# Mutating a minibinder against adenosylmethionine decarboxylase

The target is an archaeal adenosylmethionine decarboxylase.

Target sequence: MNEAHGKHVYVDYVGFQPNQRSQDGRWILKILQNAVNKCGIREVHSHVEIFDGKHSPPGFAAVVLIDESHVSAHCYSDRGWLAIDAFTCGGHDPENIVDIIHEHLVSSSPNIIQMRRDTVNRFLHTRGIGTDEDRDSNQ

Starting binder sequence: VSEPEETPEEQAAIRRALDVAGALSAIGALPPEERDPDRMDFLYERMAEIRREGIRLKAEREARQ

Modelled complex:
């Protein structure tokens, strides 16, 4: 039968106030890194790209790569929109990662409002999304 | 980036990861019935490939250093 082996949490925020109080992209990356670390997950790589508005809308994109997982943040600074994604395969729960990120965001950015949070369990297919083969699912 | 000796190949991999993460995030913003599951599966597979390549490149650089 179907087994969900991947889990993706999507969170959309509004009211994020970039460029007023801090180095927004670097600050958000540290929040992602902290959440990953508090969940007992070792970071493999992380990066933030800051967009100055010349060739793309101003904002930033941040990612923390983990062995079977990623956590990301995308900001469209002109709108005050911040999108958080956490995807894991295996034993780590991305909802815990998002909960820690949320707590940090609301205590540090009091005007932020969570507009949406959605969790999608991914059916593992023969296409090899984070699994060895479909043999684990039945027989 | 905390390490200035990342190779151009490592930097290219992380930039691709940013692009794929952005595409997945944009799909997540859609109502569930509008999310194309085949497109999502392609993007998850692409991200897994990028993660493996980035991990391999980092390990090779560190073994040489």
């Amino acid at each position: 039968m179907n087994e969900a082996h991947g889990k993706h949490v999507y969170v959309d925020y509004v009211g994020f106030q970039p460029n007023q109080r801090s180095q927004d992209g670097r600050w958000i990356l540290k929040i992602l890194q902290n959440a990953v670390n508090k969940c007992g997950i070792r970071e493999v790589h992380s990066h933030v790209e800051i967009f100055d508005g010349k060739h793309s809308p101003p904002g930033f994109a941040a990612v923390v790569l983990i062995d079977e997982s990623h956590v990301s943040a995308h900001c469209y600074s002109d709108r005050g929109w911040l999108a958080i994604d956490a995807f894991t395969c295996g034993g780590h729960d991305p909802e815990n990662i998002v909960d820690i990120i949320h707590e940090h965001l609301v205590s540090s950015s009091p005007n932020i409002i969570q507009m949406r949070r959605d969790t999608v369990n991914r059916f593992l297919h023969t296409r090899g999304i984070g699994t060895d083969e479909d043999r684990d699912s039945n027989q | 980036v905390s390490e200035p000796e990342e190779t151009p190949e490592e930097q290219a991999a992380i930039r691709r990861a940013l692009d794929v993460a952005g595409a997945l995030s944009a799909i997540g913003a859609l109502p569930p019935e509008e999310r194309d599951p085949d497109r999502m599966d392609f993007l998850y597979e692409r991200m897994a490939e990028i993660r493996r390549e980035g991990i391999r490149l980092k390990a090779e650089r560190e073994a040489r250093q």

All structures and binding outcomes here come from computational prediction, not from measurement.

## R51K

Binder Arg51, in helix 2, hydrogen-bonds to the backbone of target Asp67 and rests against Glu68 and Ser69. The predicted outcome for R51K is essentially no change in affinity. Lysine bonds to the target's Ser69 backbone instead, so either long, basic side chain seems to suit this spot. The starting design remains the current lead.

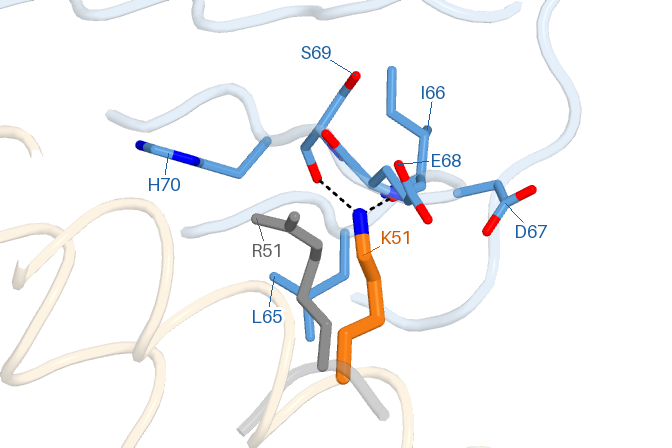
R51K beside target residues Leu65 to His70, with the old side chain gray, the new one orange and the target's residues blue. In every panel, a dashed line is a polar contact in that particular model; the description keeps to bonds found in a majority of the models.

## L18F/G22A/R51H

In binder helix 1, Leu18 covers target Ala61, Ala62 and Val63, and the Gly22 backbone bonds to target His74. Both change along with Arg51, and the candidate is predicted to bind less strongly than the current lead. It cannot be placed on the target with confidence, so contacts cannot explain the loss.

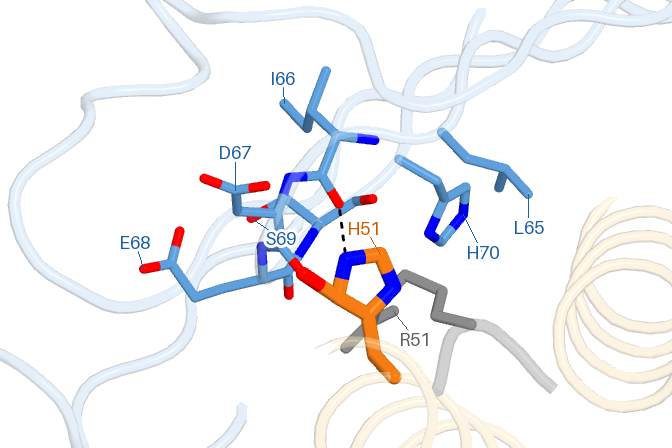
R51H with target residues Leu65 to His70.

## S25T

Binder Ser25, in helix 1, hydrogen-bonds to target Asp85. The S25T candidate is expected to keep about the same affinity. Threonine retains that bond and adds one to target His74, to no evident benefit, so serine stays.

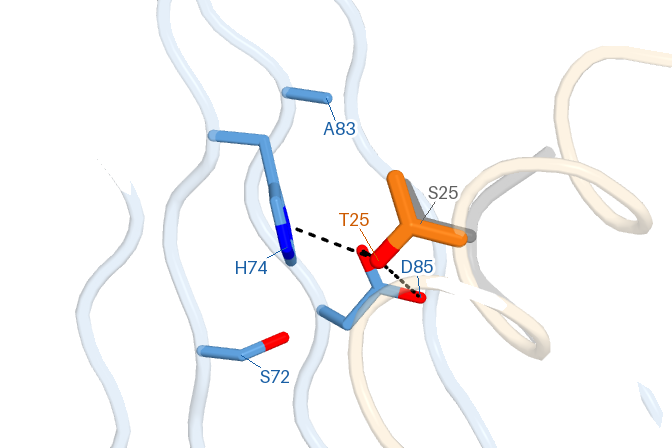
S25T near target His74 and Asp85.

## I14S

Binder Ile14, in helix 1, lies against target His45, His47, Val63 and Leu65. In the modelled complex, I14S binds more favorably and becomes the current lead. Serine hydrogen-bonds to target His45 and still touches His47, while binder Leu18 and Met47 gain packing. A small polar group may suit these histidines and let its neighbors settle closer.

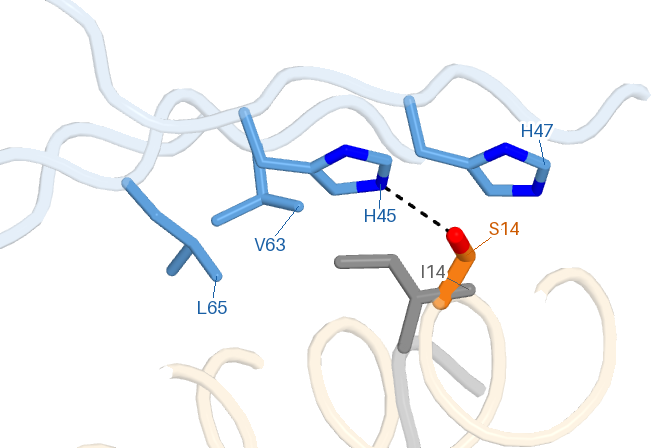
I14S among target His45, His47, Val63 and Leu65.

## L24F/Y44E/R56A

Binder Leu24, in helix 1, only grazes the target. In helix 2, Tyr44 bonds to target His8 and touches Phe87, Arg122 and Leu124, while binder Arg56 has no steady partner. The prediction for this candidate is a large loss of affinity. Phe24 meets target His8 and His70, and Glu44 forms a salt bridge with target Arg122. Crowding by the phenylalanine is plausible, but no mutation is isolated here.

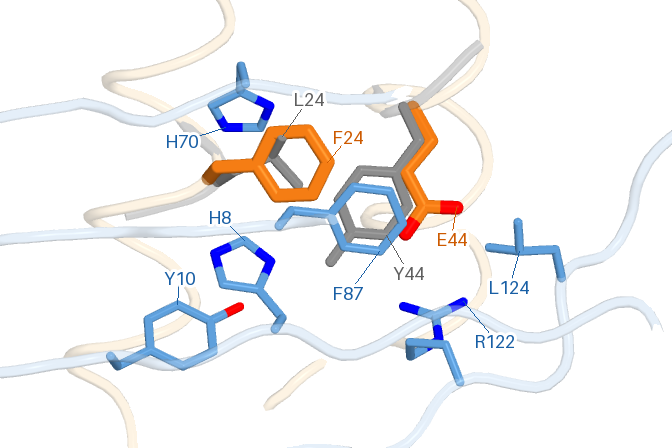
Y44E and L24F near target His8, His70, Phe87 and Arg122.

## E6I/R15K/L24F

Binder Glu6, in a loop, brushes target His45, and Arg15, in helix 1, forms a salt bridge with target Glu49. Mutating both alongside Leu24 gives a candidate predicted to bind far less strongly than the current lead. Lys15 loses the bridge, Ile6 adds little, and Phe24 again meets target His8 and His70. Recurrence makes L24F a suspect, though the lost bridge could also matter.

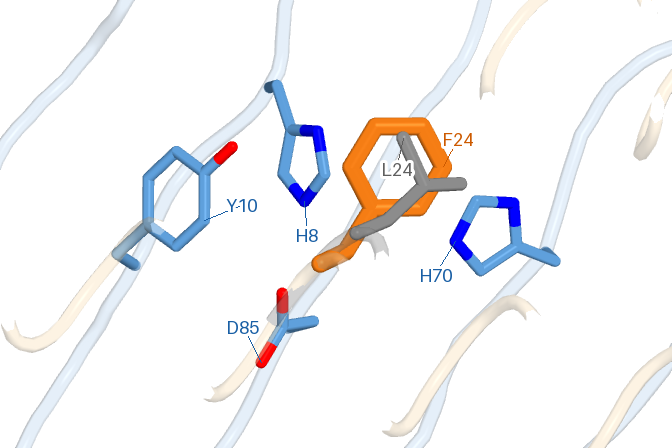
L24F near target His8, Tyr10, His70 and Asp85.

## L24A/M47I/I55V

Binder Leu24 now changes with two helix 2 residues: Met47, which contacts target Leu65 and His70, and Ile55, which contacts target Val44. This candidate is expected to lose much affinity. The binder shifts, Ala24 meets target His70, Val55 meets target Asp67, and Ile47 makes no lasting contact. Branched isoleucine may lack methionine's reach, although any of the three mutations could contribute.

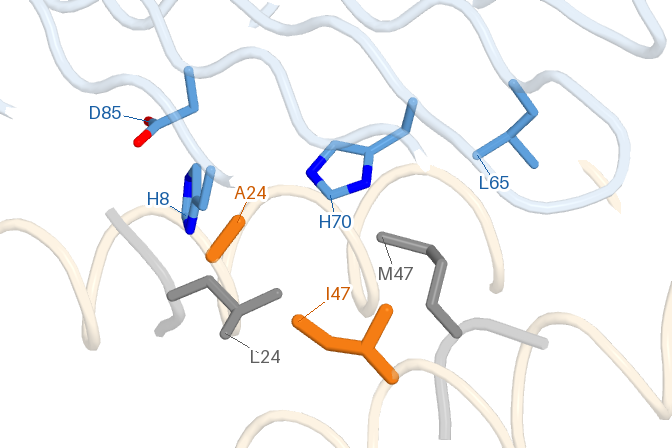
L24A and M47I near target His8, Leu65 and His70.

## A21L

Binder Ala21, in helix 1, lightly touches target Val63, His70, Ser72 and His74. In the model, A21L binds far less favorably than the current lead. Leucine presses on target Val63 and His70, while binder Met47 loses its hold on target Leu65 and His70. The added bulk probably displaces useful packing.

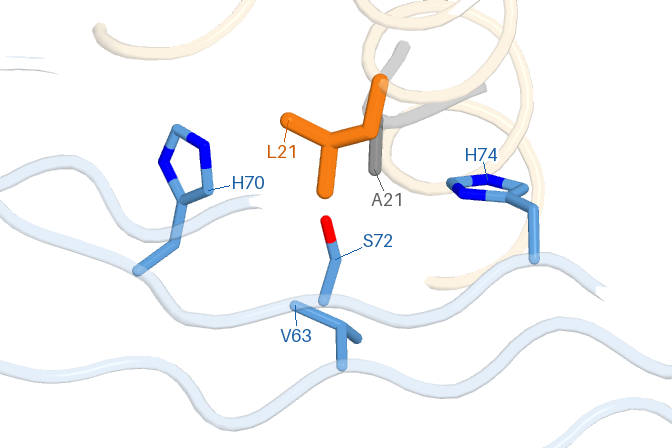
A21L facing target Val63, His70, Ser72 and His74.

## E6Y

Binder Glu6 makes only glancing contact with target His45. For E6Y, the predicted outcome is a loss of affinity. Tyrosine lies against that histidine, but binder Leu18 leaves target Glu49 and binder Met47 leaves target Leu65. The loop contact may come at the expense of helix packing.

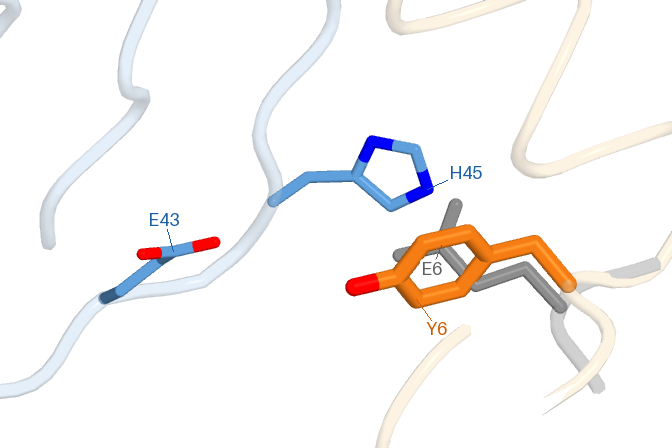
E6Y near target Glu43 and His45, with the old binder overlaid on the new pose.

## S25N/Y44E/I55R

Binder Ser25 bonds to target Asp85, Tyr44 bonds to target His8, and Ile55 rests on target Val44. With all three mutated, predicted binding is stronger, and this candidate becomes the current lead. Asn25 lies against target His74, Glu44 keeps the bond to target His8, and Arg55 adds a salt bridge to target Asp67 while still covering Val44. That bridge is an attractive explanation, but the credit belongs to the set. Y44E also appeared in a much poorer candidate, so its companions matter.

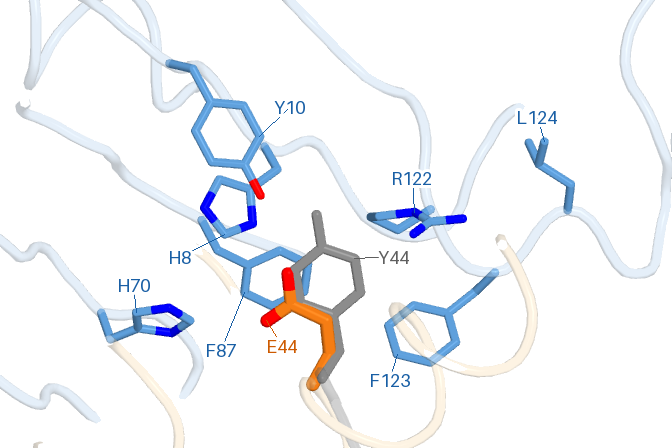
Y44E near target His8, Phe87, Arg122 and Phe123.

## M40Q

Binder Met40, in helix 2, nestles against target Tyr10, Val120 and Arg122. M40Q is expected to lower affinity sharply. No reliable pose emerges, so it is only an inference that this patch prefers a hydrophobic chain to a polar amide of similar size.

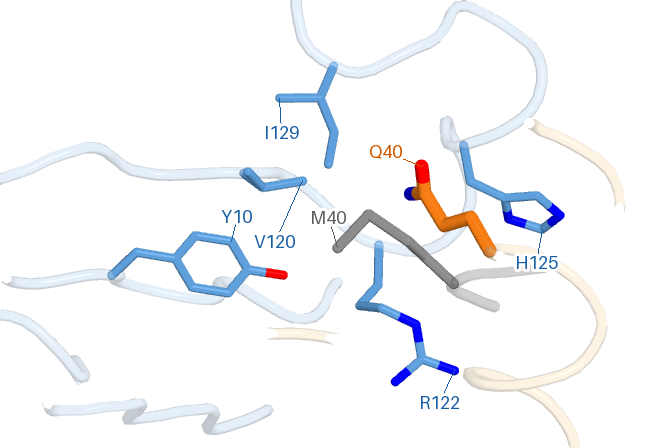
M40Q with target Tyr10, Val120 and Arg122.

## A17F

Binder Ala17, in helix 1, sits against target Leu65. In the computed complex, A17F binds far less favorably than the current lead. The ring also reaches target Val63 and His70, but the binder shifts, and its Glu6 and Ser14 lose their bonds to target His47. There seems to be too little room for a ring.

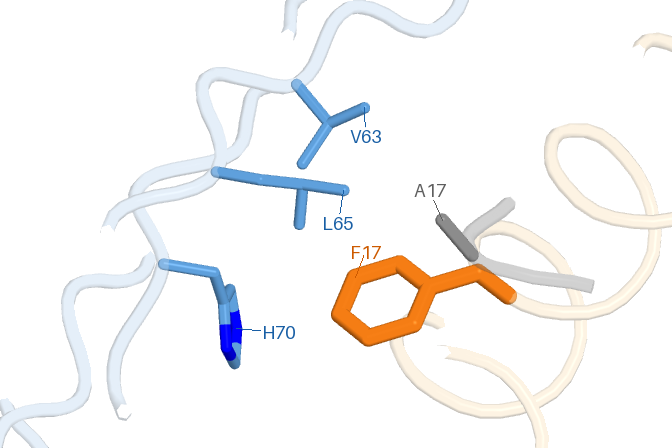
A17F facing target Val63, Leu65 and His70.

## A13L

Binder Ala13, one helical turn earlier, scarcely reaches target His45. The prediction for A13L is a gain of affinity, making it the current lead. Leucine packs against that histidine, and binder Leu18 regains target Ala62, although binder Ile50 leaves target Leu65. Here the larger side chain probably fills available space.

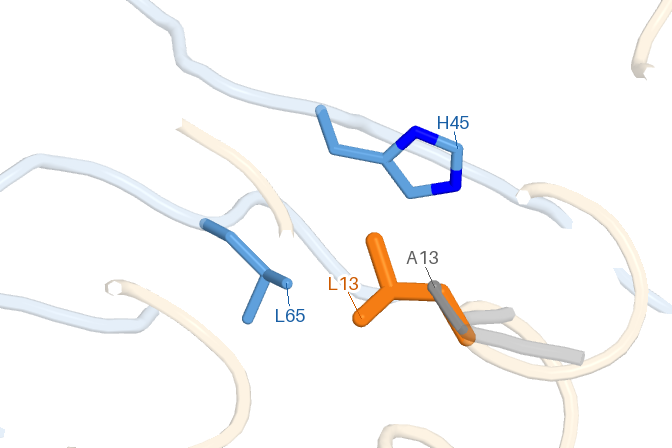
A13L near target His45 and Leu65.

## E44L

Binder Glu44 now hydrogen-bonds to target His8 and His70 and touches Phe87 and Arg122. The E44L candidate is predicted to bind less strongly than the current lead. Leucine retains only target Phe87, and binder Arg51 loses its bonds to the target backbone. The histidines likely favor a polar partner.

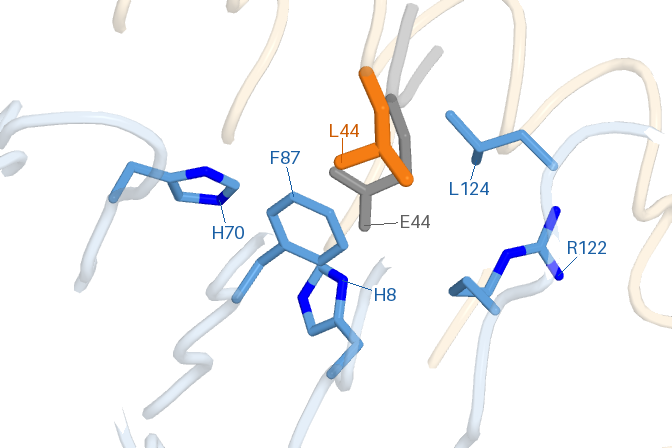
E44L near target His8, His70, Phe87 and Arg122.

## A21K

In the current lead, binder Ala21 skims target Ser72 and His74. A21K is expected to cost a great deal of affinity. Lysine bonds to target His70 and forms a salt bridge with Asp85, yet binder Leu18 and Asn25 lose packing. As with leucine here, size seems to outweigh the new contacts.

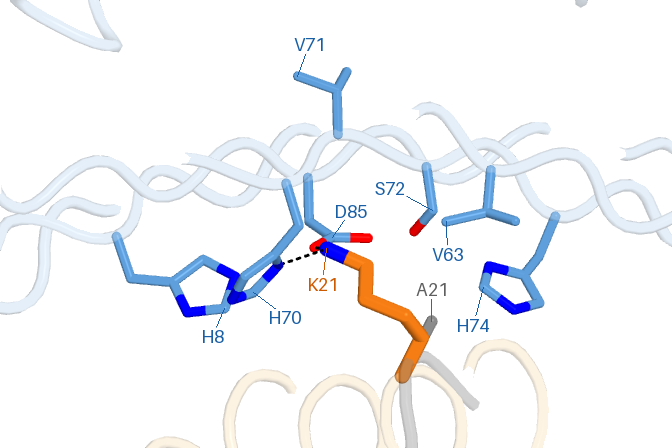
A21K among target His70, Ser72, His74 and Asp85.

## R15L/L18I/R35N

Binder Arg15 now has no steady partner, Leu18 covers target Glu49 and Ala61 to Val63, and the binder's loop residue Arg35 pairs with target Asp118 near the like-charged Arg116. As modelled, the triple mutant binds far less favorably than the current lead. The pose moves, Ile18 loses target Glu49, which Leu15 only grazes, and Asn35 gives up the salt bridge. Lost packing and lost charge pairing may both contribute.

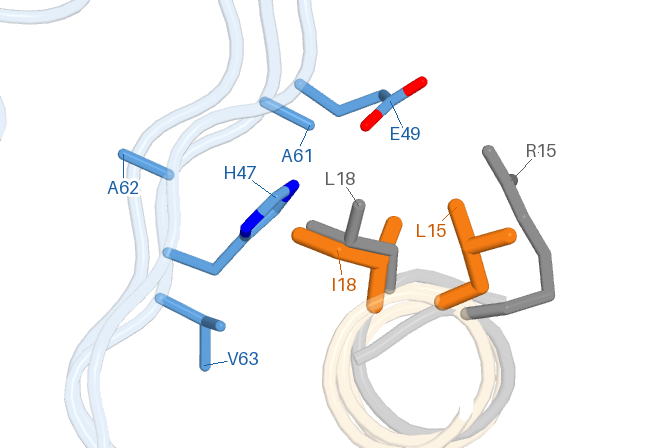
L18I and R15L near target His47, Glu49 and Ala61 to Val63.

## P37Q

Binder Pro37, in helix 2, is in marginal contact with target Arg122. The predicted outcome for P37Q is roughly unchanged affinity. Glutamine hydrogen-bonds to that arginine, but binder Met40 loses target Val120, perhaps cancelling the benefit. Proline stays.

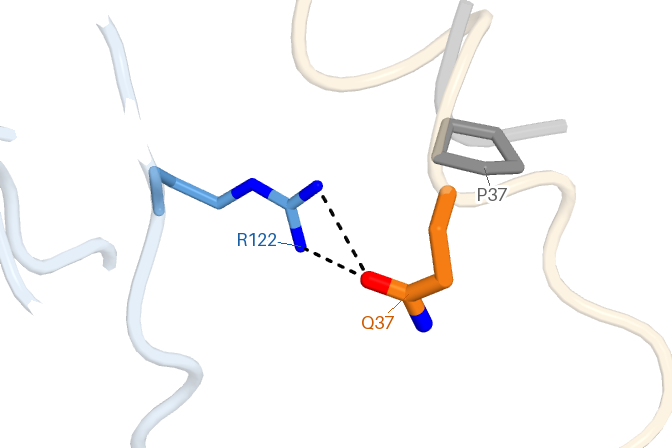
P37Q beside target Arg122.

## D41S/E44P/K58R

Along binder helix 2, Asp41 pairs with target Arg122, Glu44 bonds to target His8 and His70, and Lys58 bonds to the target's Glu43 backbone. The candidate is computed to bind far less strongly than the current lead. Ser41 loses the salt bridge and Pro44 the histidine bonds. Arg58 replaces binder Arg55 in bridging to target Asp67 and approaches the like-charged target Arg42. Proline may also strain the helix, but these effects cannot be separated.

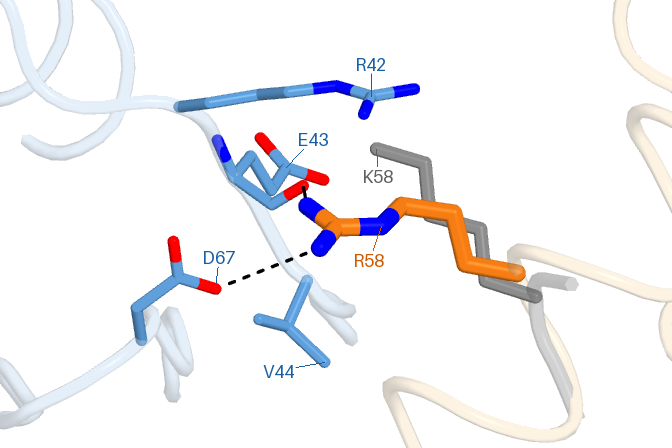
K58R near target Arg42, Glu43, Val44 and Asp67.

## E44M

Binder Glu44, the partner of target His8 and His70, now becomes methionine. In the predicted complex, E44M binds less favorably than the current lead. Like leucine, methionine keeps only target Phe87, supporting the idea that packing alone is not enough here.

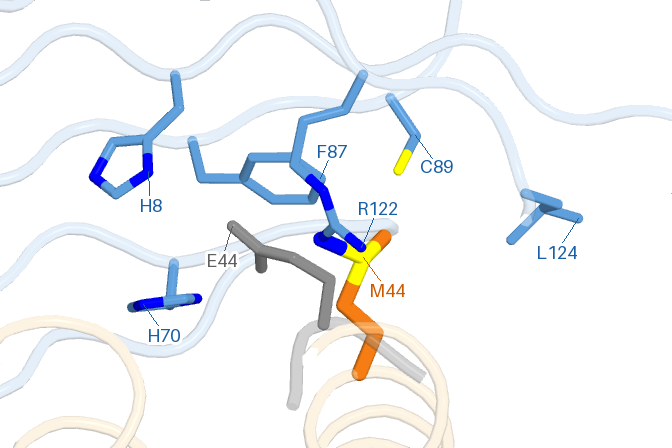
E44M near target His8, His70, Phe87 and Arg122.

## A13L/I14S/S25N/Y44E/I55R

The best design carries these five mutations. Its interface is modelled with confidence, and it is predicted to bind far better than the starting design.

Final binder sequence: VSEPEETPEEQALSRRALDVAGALNAIGALPPEERDPDRMDFLEERMAEIRREGRRLKAEREARQ

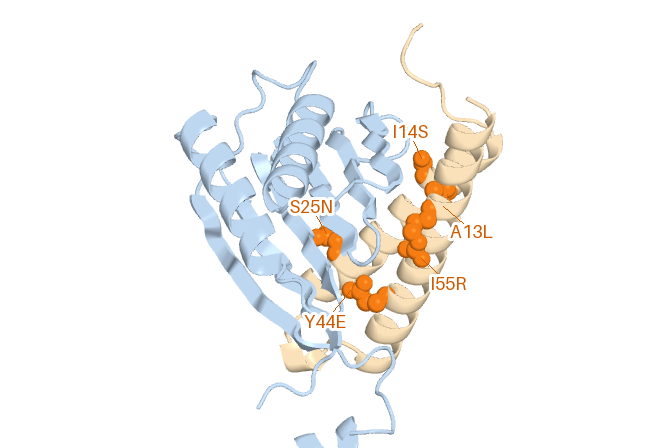
The final complex, with the target pale blue, the binder pale orange and the mutated side chains as orange spheres.

## What this target wants from a binder

On binder helix 1, the predictions favor hydrophobic Leu13 against target His45 and small, polar Ser14 beside target His45 and His47. Binder Leu18 covers the target strand around Val63, while alanine does better than the larger residues tried at binder positions 17 and 21.

On helix 2, they favor hydrophobic Met40 against target Tyr10 and Val120, and a hydrogen-bonding residue at position 44 facing target His8. Binder position 51 accepts arginine or lysine. Combined mutations give less direct support for the binder's Leu24, Asn25 and Met47, and for salt bridges from binder Arg35, Asp41 and Arg55 to target Asp118, Arg122 and Asp67, respectively.

The predictions argue against bulk at binder positions 17 and 21, glutamine at 40, purely hydrophobic residues at 44 and, tentatively, phenylalanine at 24. A new contact with this target is best weighed against the contacts it displaces.